Designing a nanobody against a halobacterial output domain

How does a binder grip a surface where greasy side chains lie among charged ones? Covering the former can release ordered water, but burying the latter without a partner is costly. That is the problem posed by this archaeal halobacterial output domain-containing protein. The verdicts here come from computed structures and interfaces, with no affinity ever measured.

The target: MSQHQDNELEKTPGYTTETELVRRYDRPVKVSDAVTSTVTEAIDQWSELSTSPPLWEFVDADKLDGLFKTKANDDSTFRPSVEFNFQGCRVVVLYGPSIRVIIDRYP

The starting nanobody: QVQLVESGGGLVQAGDSLRLSCAASGRLDDDDAIGWFRQALGKEREFVAVILIKGDVKYYTDSVKGRFTISRDNAKNTVYLQMNSLKPEDTAVYYCARAKPTYEPDFELESEYDYWGQGTQVTVSS

In silico complex, binder last:
């Protein structure tokens, strides 16, 4: 799945507000890579966040990727999600035709 | 050896809440995952939710997403399943289970879990 069907005229990669940062990633992409990219942008946008300690000292990247490995391929109606907290923010991953990563600054 | 004991089940009405507990007898470490499964009468046991101890990473099946919350209390070595907005279709025996996966696990598969509790009955009446 390389393309999102419902946004053909205006493909928006994501959005940022004062309290929320959302990014969309077309597959194929590892969930851990999508999370890394989104967290990096949040650190750049919000001064209370930092690169220390590193995200992957806190969350196991291989296990995170494994949560989605076998469920993603053929069921277009299945929308699993993951959540965890990082530096006071709530991180949510929504898996589907694309991957959406949501970082909520004040959950 | 790890023993798991579920508690908190009961009979409630649709729309009510319940909180299930899964107390572990041994220490849970960063490699562990604790999952909740349920089995309705006459059906196969199905995955509900899992928490990965490292990072408290939480993953939910679609039918409970937004209604159920998995969490843990490290000091008490206990994992919780908070079940809100209960429906008659949530009626089942609920089991907690421990996995210590090594590489690219499928946490929805029962075979990933090596220790299981005895289960606790949740009954939701209309």
């Amino acid at each position: 799945m390389s393309q999102h069907q419902d946004n053909e005229l205006e493909k928006t990669p994501g959005y940022t507000t004062e309290t929320e940062l959302v990014r969309r990633y077309d597959r194929p992409v590892k969930v851990s890579d999508a999370v890394t990219s989104t967290v990096t942008e949040a650190i750049d946008q919000w001064s209370e966040l930092s690169t220390s300690p590193p995200l992957w000292e806190f969350v196991d990247a291989d296990k995170l990727d494994g949560l989605f490995k076998t469920k993603a391929n053929d069921d277009s109606t299945f929308r699993p999600s993951v959540e965890f907290n990082f530096q006071g923010c709530r991180v949510v991953v929504l898996y589907g035709p694309s991957i959406r990563v949501i970082i909520d600054r004040y959950p | 050896q790890v023993q798991l004991v579920e508690s908190g089940g009961g009979l409630v009405q649709a729309g009510d809440s319940l909180r299930l507990s899964c107390a572990a007898s041994g220490r849970l470490d960063d490699d562990d995952a604790i999952g909740w499964f349920r089995q309705a009468l006459g059906k196969e046991r199905e995955f509900v939710a899992v928490i990965l101890i490292k990072g408290d990473v939480k993953y939910y099946t679609d039918s409970v997403k937004g209604r159920f919350t998995i969490s843990r209390d490290n000091a008490k070595n206990t994992v919780y399943l908070q079940m809100n907005s209960l429906k008659p279709e949530d009626t089942a025996v609920y089991y907690c289970a421990r996995a210590k996966p090594t590489y690219e696990p499928d946490f929805e598969l029962e075979s990933e879990y090596d220790y299981w509790g005895q289960g606790t009955q949740v009954t939701v009446s209309s």

Numbering runs sequentially along each chain, without an antibody scheme. The site includes helical Phe58, Lys63 and Leu67, a strand from Ser81 to Phe84, and neighbouring loops. The nanobody meets it with CDR2, nearby framework, CDR3 and a little of CDR1. Each candidate is compared with the baseline, the best design so far.

1. What does Lys58Tyr do in CDR2? It gives a poorer predicted binder. The binder's Lys58 lies against target Glu83, and their backbones share a hydrogen bond. With tyrosine the complex cannot be modelled reliably, so we can only suspect that a rigid ring fits badly here.

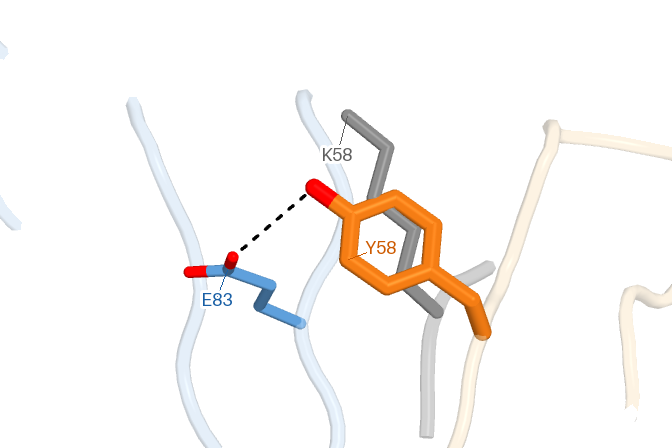
Lys58Tyr beside target Glu83, with the old side chain gray, the new one orange and the target blue. Each close-up shows one of several predicted models, with close polar atoms joined by dashes; some don't hold up in repeat predictions, and the text doesn't count them.

2. And Lys58Leu, at the same position? Predicted binding is stronger, and this becomes the baseline. Leucine keeps both the backbone bond and the packing with target Glu83, although binder Pro101 loosens from target Lys63. Lysine made no salt bridge here, so a compact hydrocarbon may do the same job without a charge to desolvate.

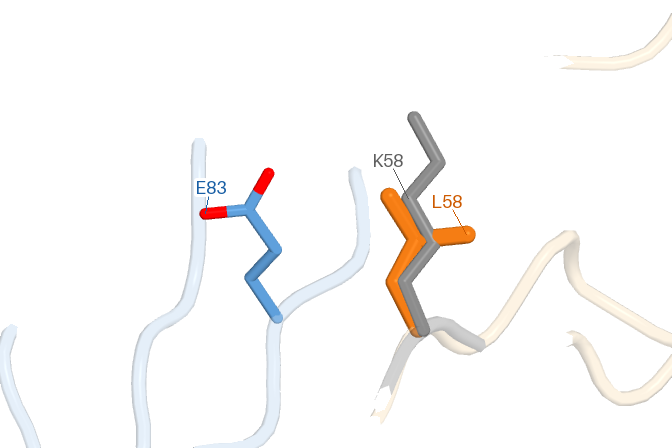
Lys58Leu beside target Glu83.

3. What about its CDR2 neighbour, with Tyr59Glu? The modelled interaction gets far weaker. The tyrosine nestles among target Leu67, Phe68, Pro80 and Val82, whereas the glutamate variant finds no dependable placement. A carboxylate is probably a costly replacement for a ring in such nonpolar surroundings.

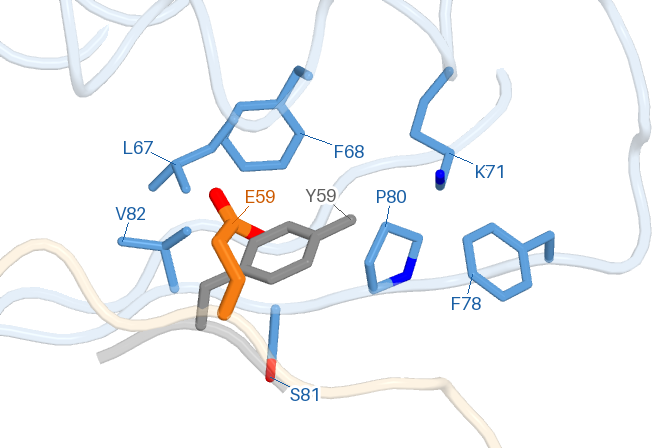
Tyr59Glu overlaid on the baseline pose, near target Leu67, Phe68, Pro80 and Val82.

4. How does CDR3 respond to Glu104Asn? The mutation is predicted to be tolerated, with no real gain, so the baseline stays. The salt bridge to target Lys69 goes, but the backbones of binder Asn104 and Pro105 now hydrogen-bond to that lysine. The exchange appears roughly even.

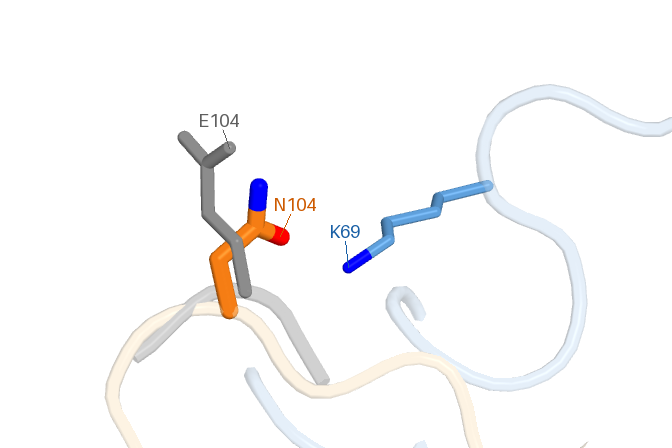
Glu104Asn beside target Lys69.

5. Suppose we combine Gly55Tyr/Pro101Glu/Glu104Asn? The result is a much poorer predicted binder, with no trustworthy arrangement. In the baseline, CDR2's Gly55 bonds backbone to backbone with target Phe58, Pro101 grazes target Lys63, and Glu104 pairs with target Lys69. Since Glu104Asn alone is neutral, suspicion falls on the other mutations or their combination.

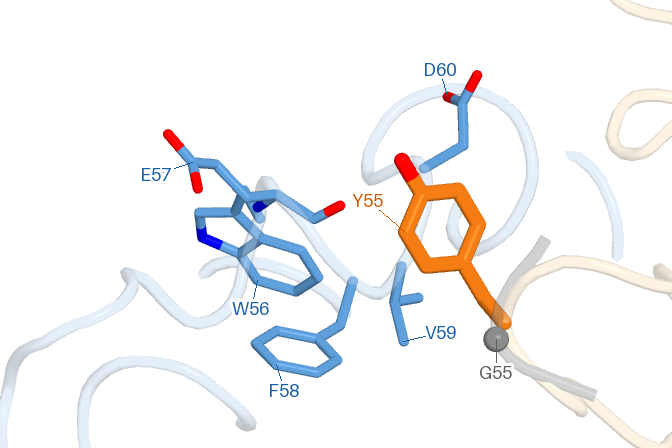
Gly55Tyr overlaid on the baseline pose, near target Glu57, Phe58 and Val59.

6. What comes of Lys54Ile/Pro101Ser/Pro105Gln? Together they are predicted to impair binding severely. Binder Lys54 in CDR2 rests against target Phe58, while both CDR3 prolines lie near target Lys63, Pro105 more firmly. The variant's position is uncertain. Removing prolines may slacken the loop, but no single mutation can be blamed.

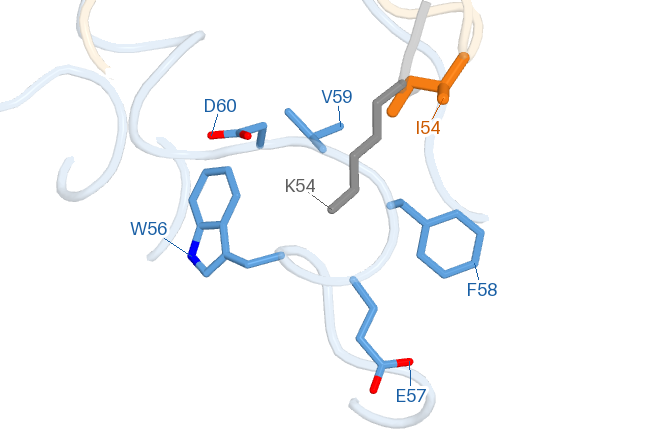
Lys54Ile overlaid on the baseline pose, near target Trp56, Phe58 and Val59.

7. What does one extra carbon do, in CDR2's Val57Ile? Predicted binding is weaker. Both side chains touch target Val59 and Phe84, so the contacts do not explain the loss. Perhaps valine already fills the available room.

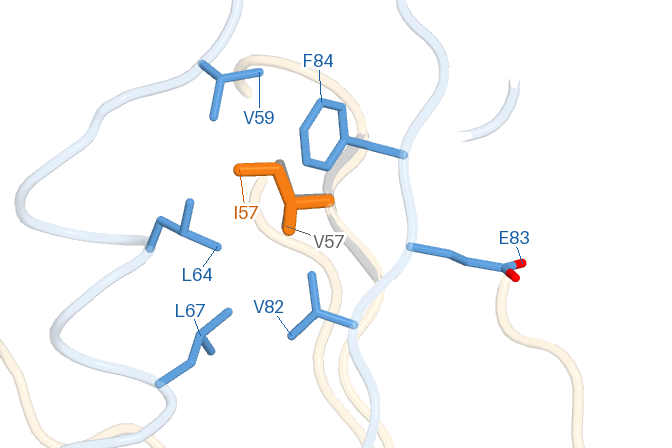
Val57Ile among target Val59, Leu64, Val82 and Phe84.

8. How does Leu58Thr/Tyr103Phe/Phe107Glu fare? The set is predicted to be very damaging, and no convincing complex emerges. It alters the leucine against target Glu83, a CDR3 tyrosine without a lasting partner, and a CDR3 phenylalanine against target Lys63 and Leu67. Lost nonpolar packing is a plausible cause, though the effects cannot be separated.

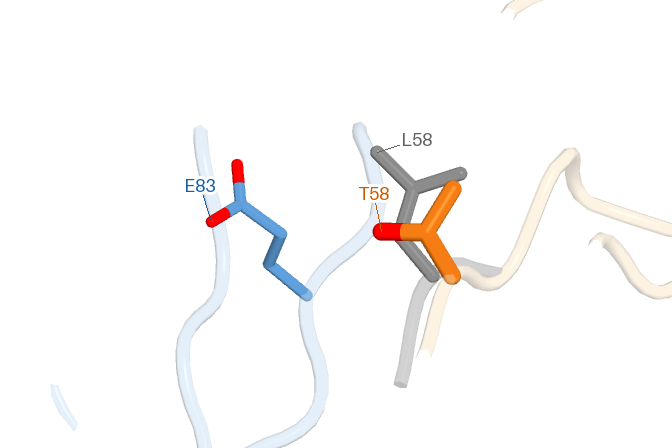
Leu58Thr beside target Glu83.

9. What of Pro101Asp/Glu104Asn/Glu112Gly, all in CDR3? The modelled interaction gets stronger, and all three enter the baseline. Asp101 now presses against target Lys63 and forms a salt bridge with it, while binder Phe107 leaves that lysine. Asn104 trades its predecessor's salt bridge for hydrogen bonds to target Lys69 and the backbone of target Asp62. Position 112 has no regular contact before or after. The new charge pair is an attractive explanation, but the credit belongs to the set.

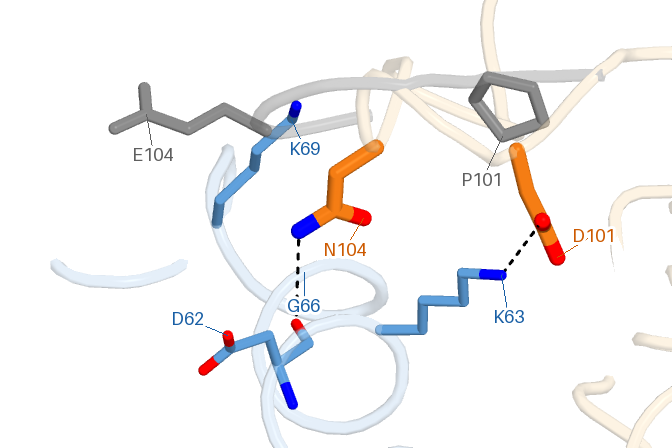
Pro101Asp and Glu104Asn near target Asp62, Lys63 and Lys69, with the old binder overlaid on the new pose.

10. What happens with Tyr103Phe by itself? Predicted binding is essentially unchanged, and the baseline stands. Neither ring holds on to the target, which suggests that the hydroxyl contributes little.

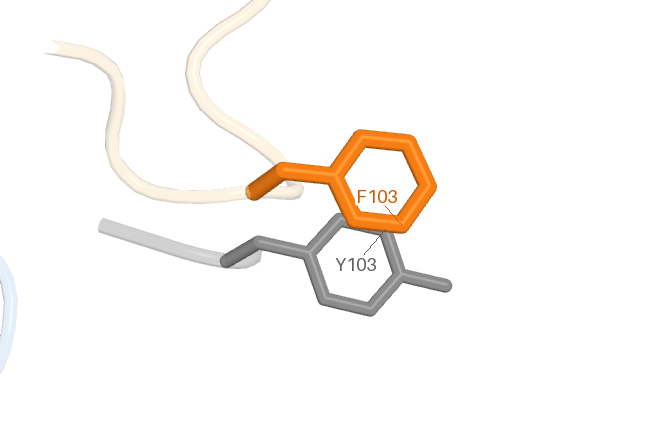
Tyr103Phe, with no target residue near enough to draw.

11. How does a flexible chain behave in Val57Met? It makes a far poorer predicted binder. Methionine keeps target Val59 but exchanges Phe84 for Leu64 and Val82, and binder Asn104 loses its bond to target Lys69. As with isoleucine, a side chain larger than valine seems to fit less well, despite reaching new neighbours.

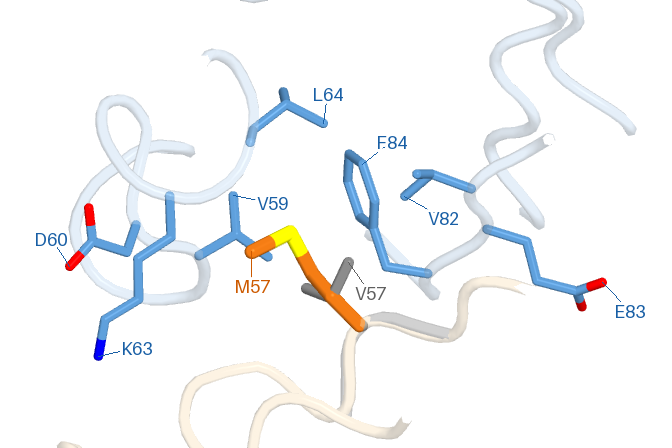
Val57Met among target Val59, Leu64, Val82 and Phe84.

12. What does CDR1 make of Asp31Leu? The mutation is predicted to impair binding. The aspartate only brushes target Lys63, and leucine finds no stable partner. Binder Asp32 and Phe107 settle against that lysine and binder Tyr103 against target Asp62, while binder Lys65 stops packing with target Arg79. A negative charge near Lys63 may help even without close contact, but these shifts blur the cause.

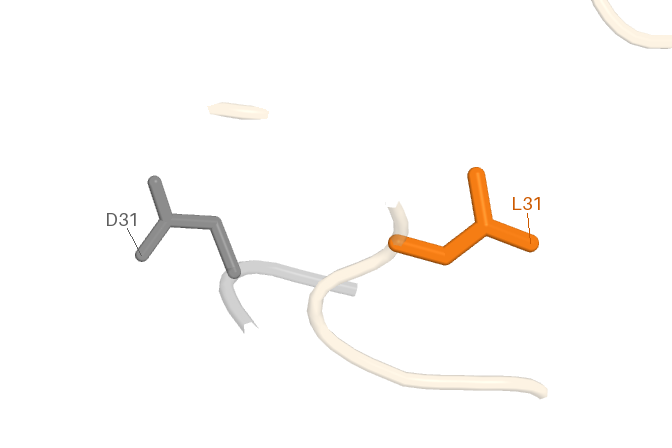
Asp31Leu, with the old binder overlaid on the new pose and no target residue near enough to draw.

13. What about a different ring, with Tyr59His? Predicted binding is much weaker. Histidine retains target Phe68 and Pro80 and bonds to the Ser81 backbone, but lets go of Leu67 and Val82. The binder shifts, separating its Val57 from target Phe84 and its Asp62 from target Arg79, and breaking its Tyr60's backbone bond to Ser81. The smaller, more polar ring apparently cannot anchor this region.

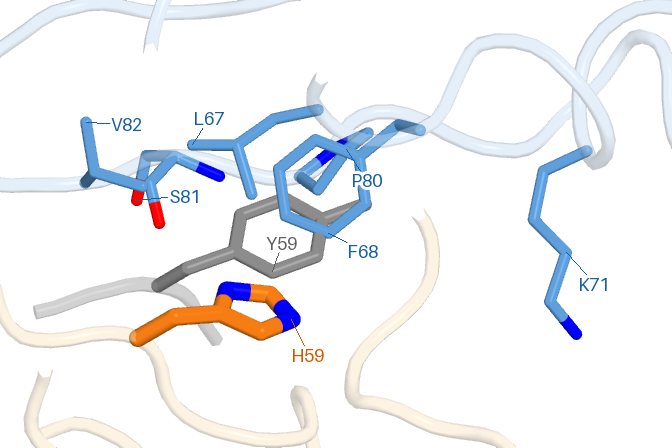
Tyr59His among target Leu67, Phe68, Pro80, Ser81 and Val82.

14. What does Gly55Tyr do alone? It is predicted to be highly damaging. Glycine's backbone bond to target Phe58 gives way to a complex too uncertain to interpret. This CDR2 turn may need glycine's conformational freedom or small size, and the mutation could be enough to account for candidate 5.

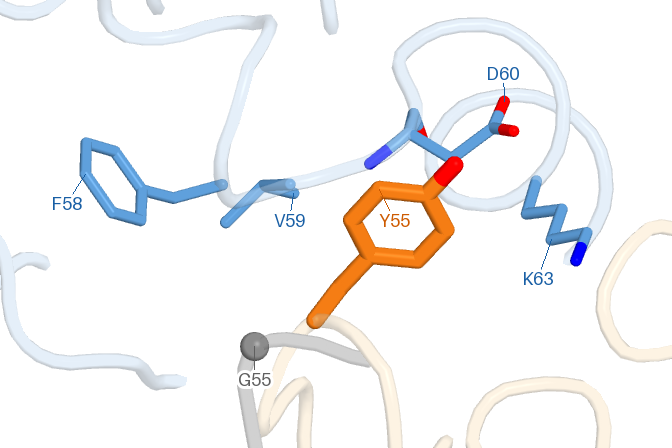
Gly55Tyr overlaid on the baseline pose, near target Phe58, Val59, Asp60 and Lys63.

15. And an amide, with Leu58Asn? The modelled interaction weakens sharply. Asparagine keeps the backbone pairing with target Glu83 and adds a hydrogen bond to its backbone, but loses the packing. Binder Lys54 gains target Val59, while the Tyr60 bond to target Ser81 and the binder's Asp62 contact with target Arg79 disappear. Leucine's nonpolar shape seems worth more than an added hydrogen bond.

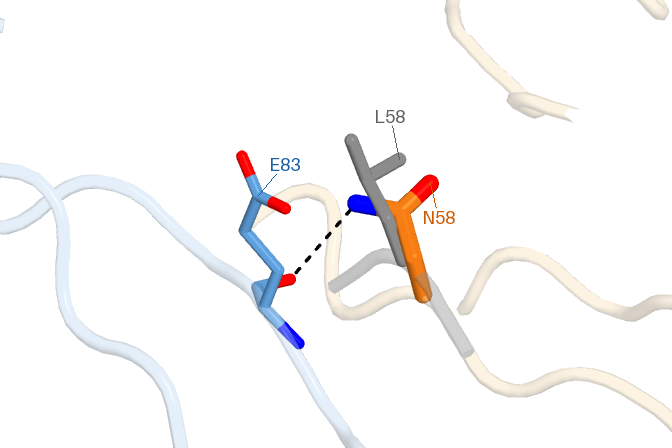
Leu58Asn beside target Glu83.

16. What follows from Tyr113Gly, late in CDR3? It is predicted to be advantageous and joins the baseline. Neither residue makes steady contact with the target, and the binder actually loses Asn104's bond to target Lys69 and Glu108's salt bridge to target Lys71. The contacts do not explain this gain, though the loop may settle differently.

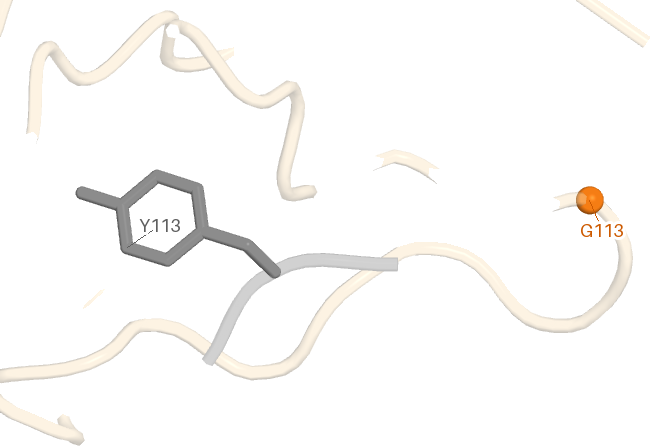
Tyr113Gly, with the old binder overlaid on the new pose and no target residue near enough to draw.

17. Where does Val57Trp/Tyr59Arg/Phe107Tyr lead? Predicted binding is far weaker, and the binder cannot be placed with confidence. Phe107 has no persistent partner by now, but Val57 touches target Val59 and Phe84, and Tyr59 occupies the patch around target Leu67. Added bulk and buried charge are both plausible faults, neither isolated here.

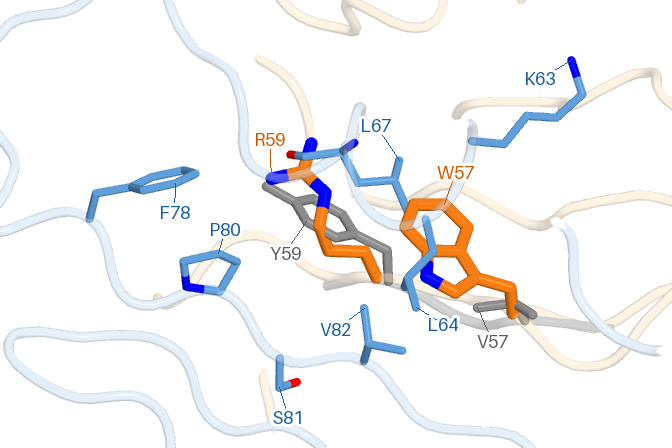
Val57Trp and Tyr59Arg overlaid on the baseline pose, near target Leu64, Leu67, Pro80 and Val82.

18. What about Tyr59Thr? This is a poorer predicted binder. Threonine reaches only target Val82, giving up Leu67, Phe68 and Pro80, while binder Lys65 gains contact with target Ser81. Again the patch seems to need tyrosine's broad ring, although the contacts leave unclear why threonine costs less than histidine.

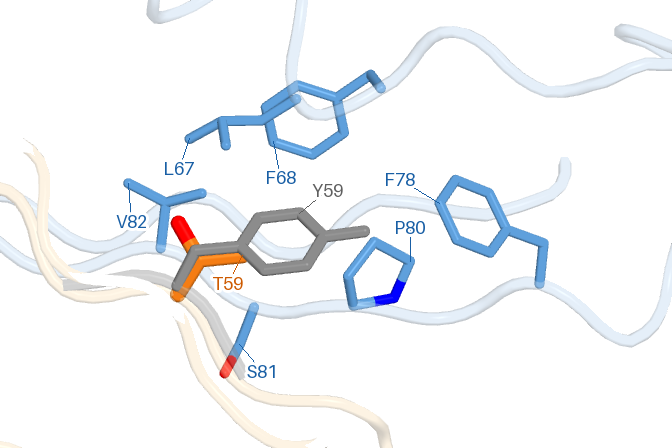
Tyr59Thr among target Leu67, Phe68, Pro80 and Val82.

The best design is candidate 16, carrying Lys58Leu/Pro101Asp/Glu104Asn/Glu112Gly/Tyr113Gly. It is a far better predicted binder than the start, with a confidently modelled interface.

Its sequence: QVQLVESGGGLVQAGDSLRLSCAASGRLDDDDAIGWFRQALGKEREFVAVILIKGDVLYYTDSVKGRFTISRDNAKNTVYLQMNSLKPEDTAVYYCARAKDTYNPDFELESGGDYWGQGTQVTVSS

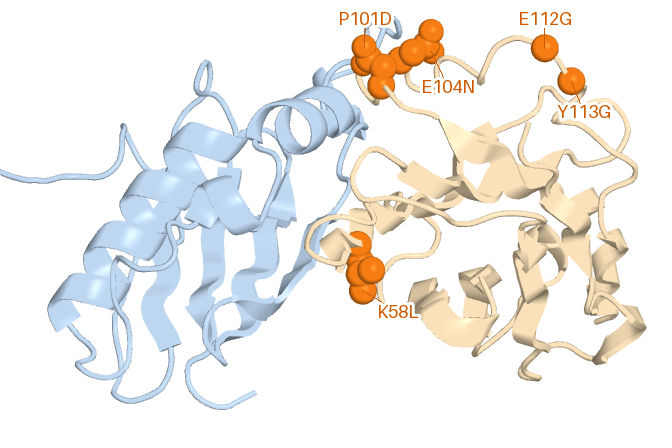
The final complex, with the target pale blue, the binder pale orange and side chains that differ from the start as orange spheres.

So what does this target want? The predictions favor an interface carried by CDR2 and the adjoining framework. Binder Leu58 and Tyr60 pair their backbones with the target strand at Glu83 and Ser81. Tyr59 spreads its ring over target Leu67, Phe68, Pro80 and Val82, and the small Val57 fits against target Val59 and Phe84. Around them, binder Val50 and Leu52 cover target Leu67, Lys54 meets target Phe58, and Asp62 and Lys65 hold target Arg79.

The models favor keeping glycine at binder position 55, valine at 57, a medium aliphatic side chain at 58, tyrosine at 59 and aspartate at 31. They disfavor bulk at 55 and 57, an aromatic ring or short polar group at 58, and charged or smaller replacements at 59. CDR3 appears more adaptable: its retained mutations improve predicted binding, yet only Pro105, against target Thr70, keeps a steady contact in the final model, so its individual salt bridges look less important than the fit of CDR2.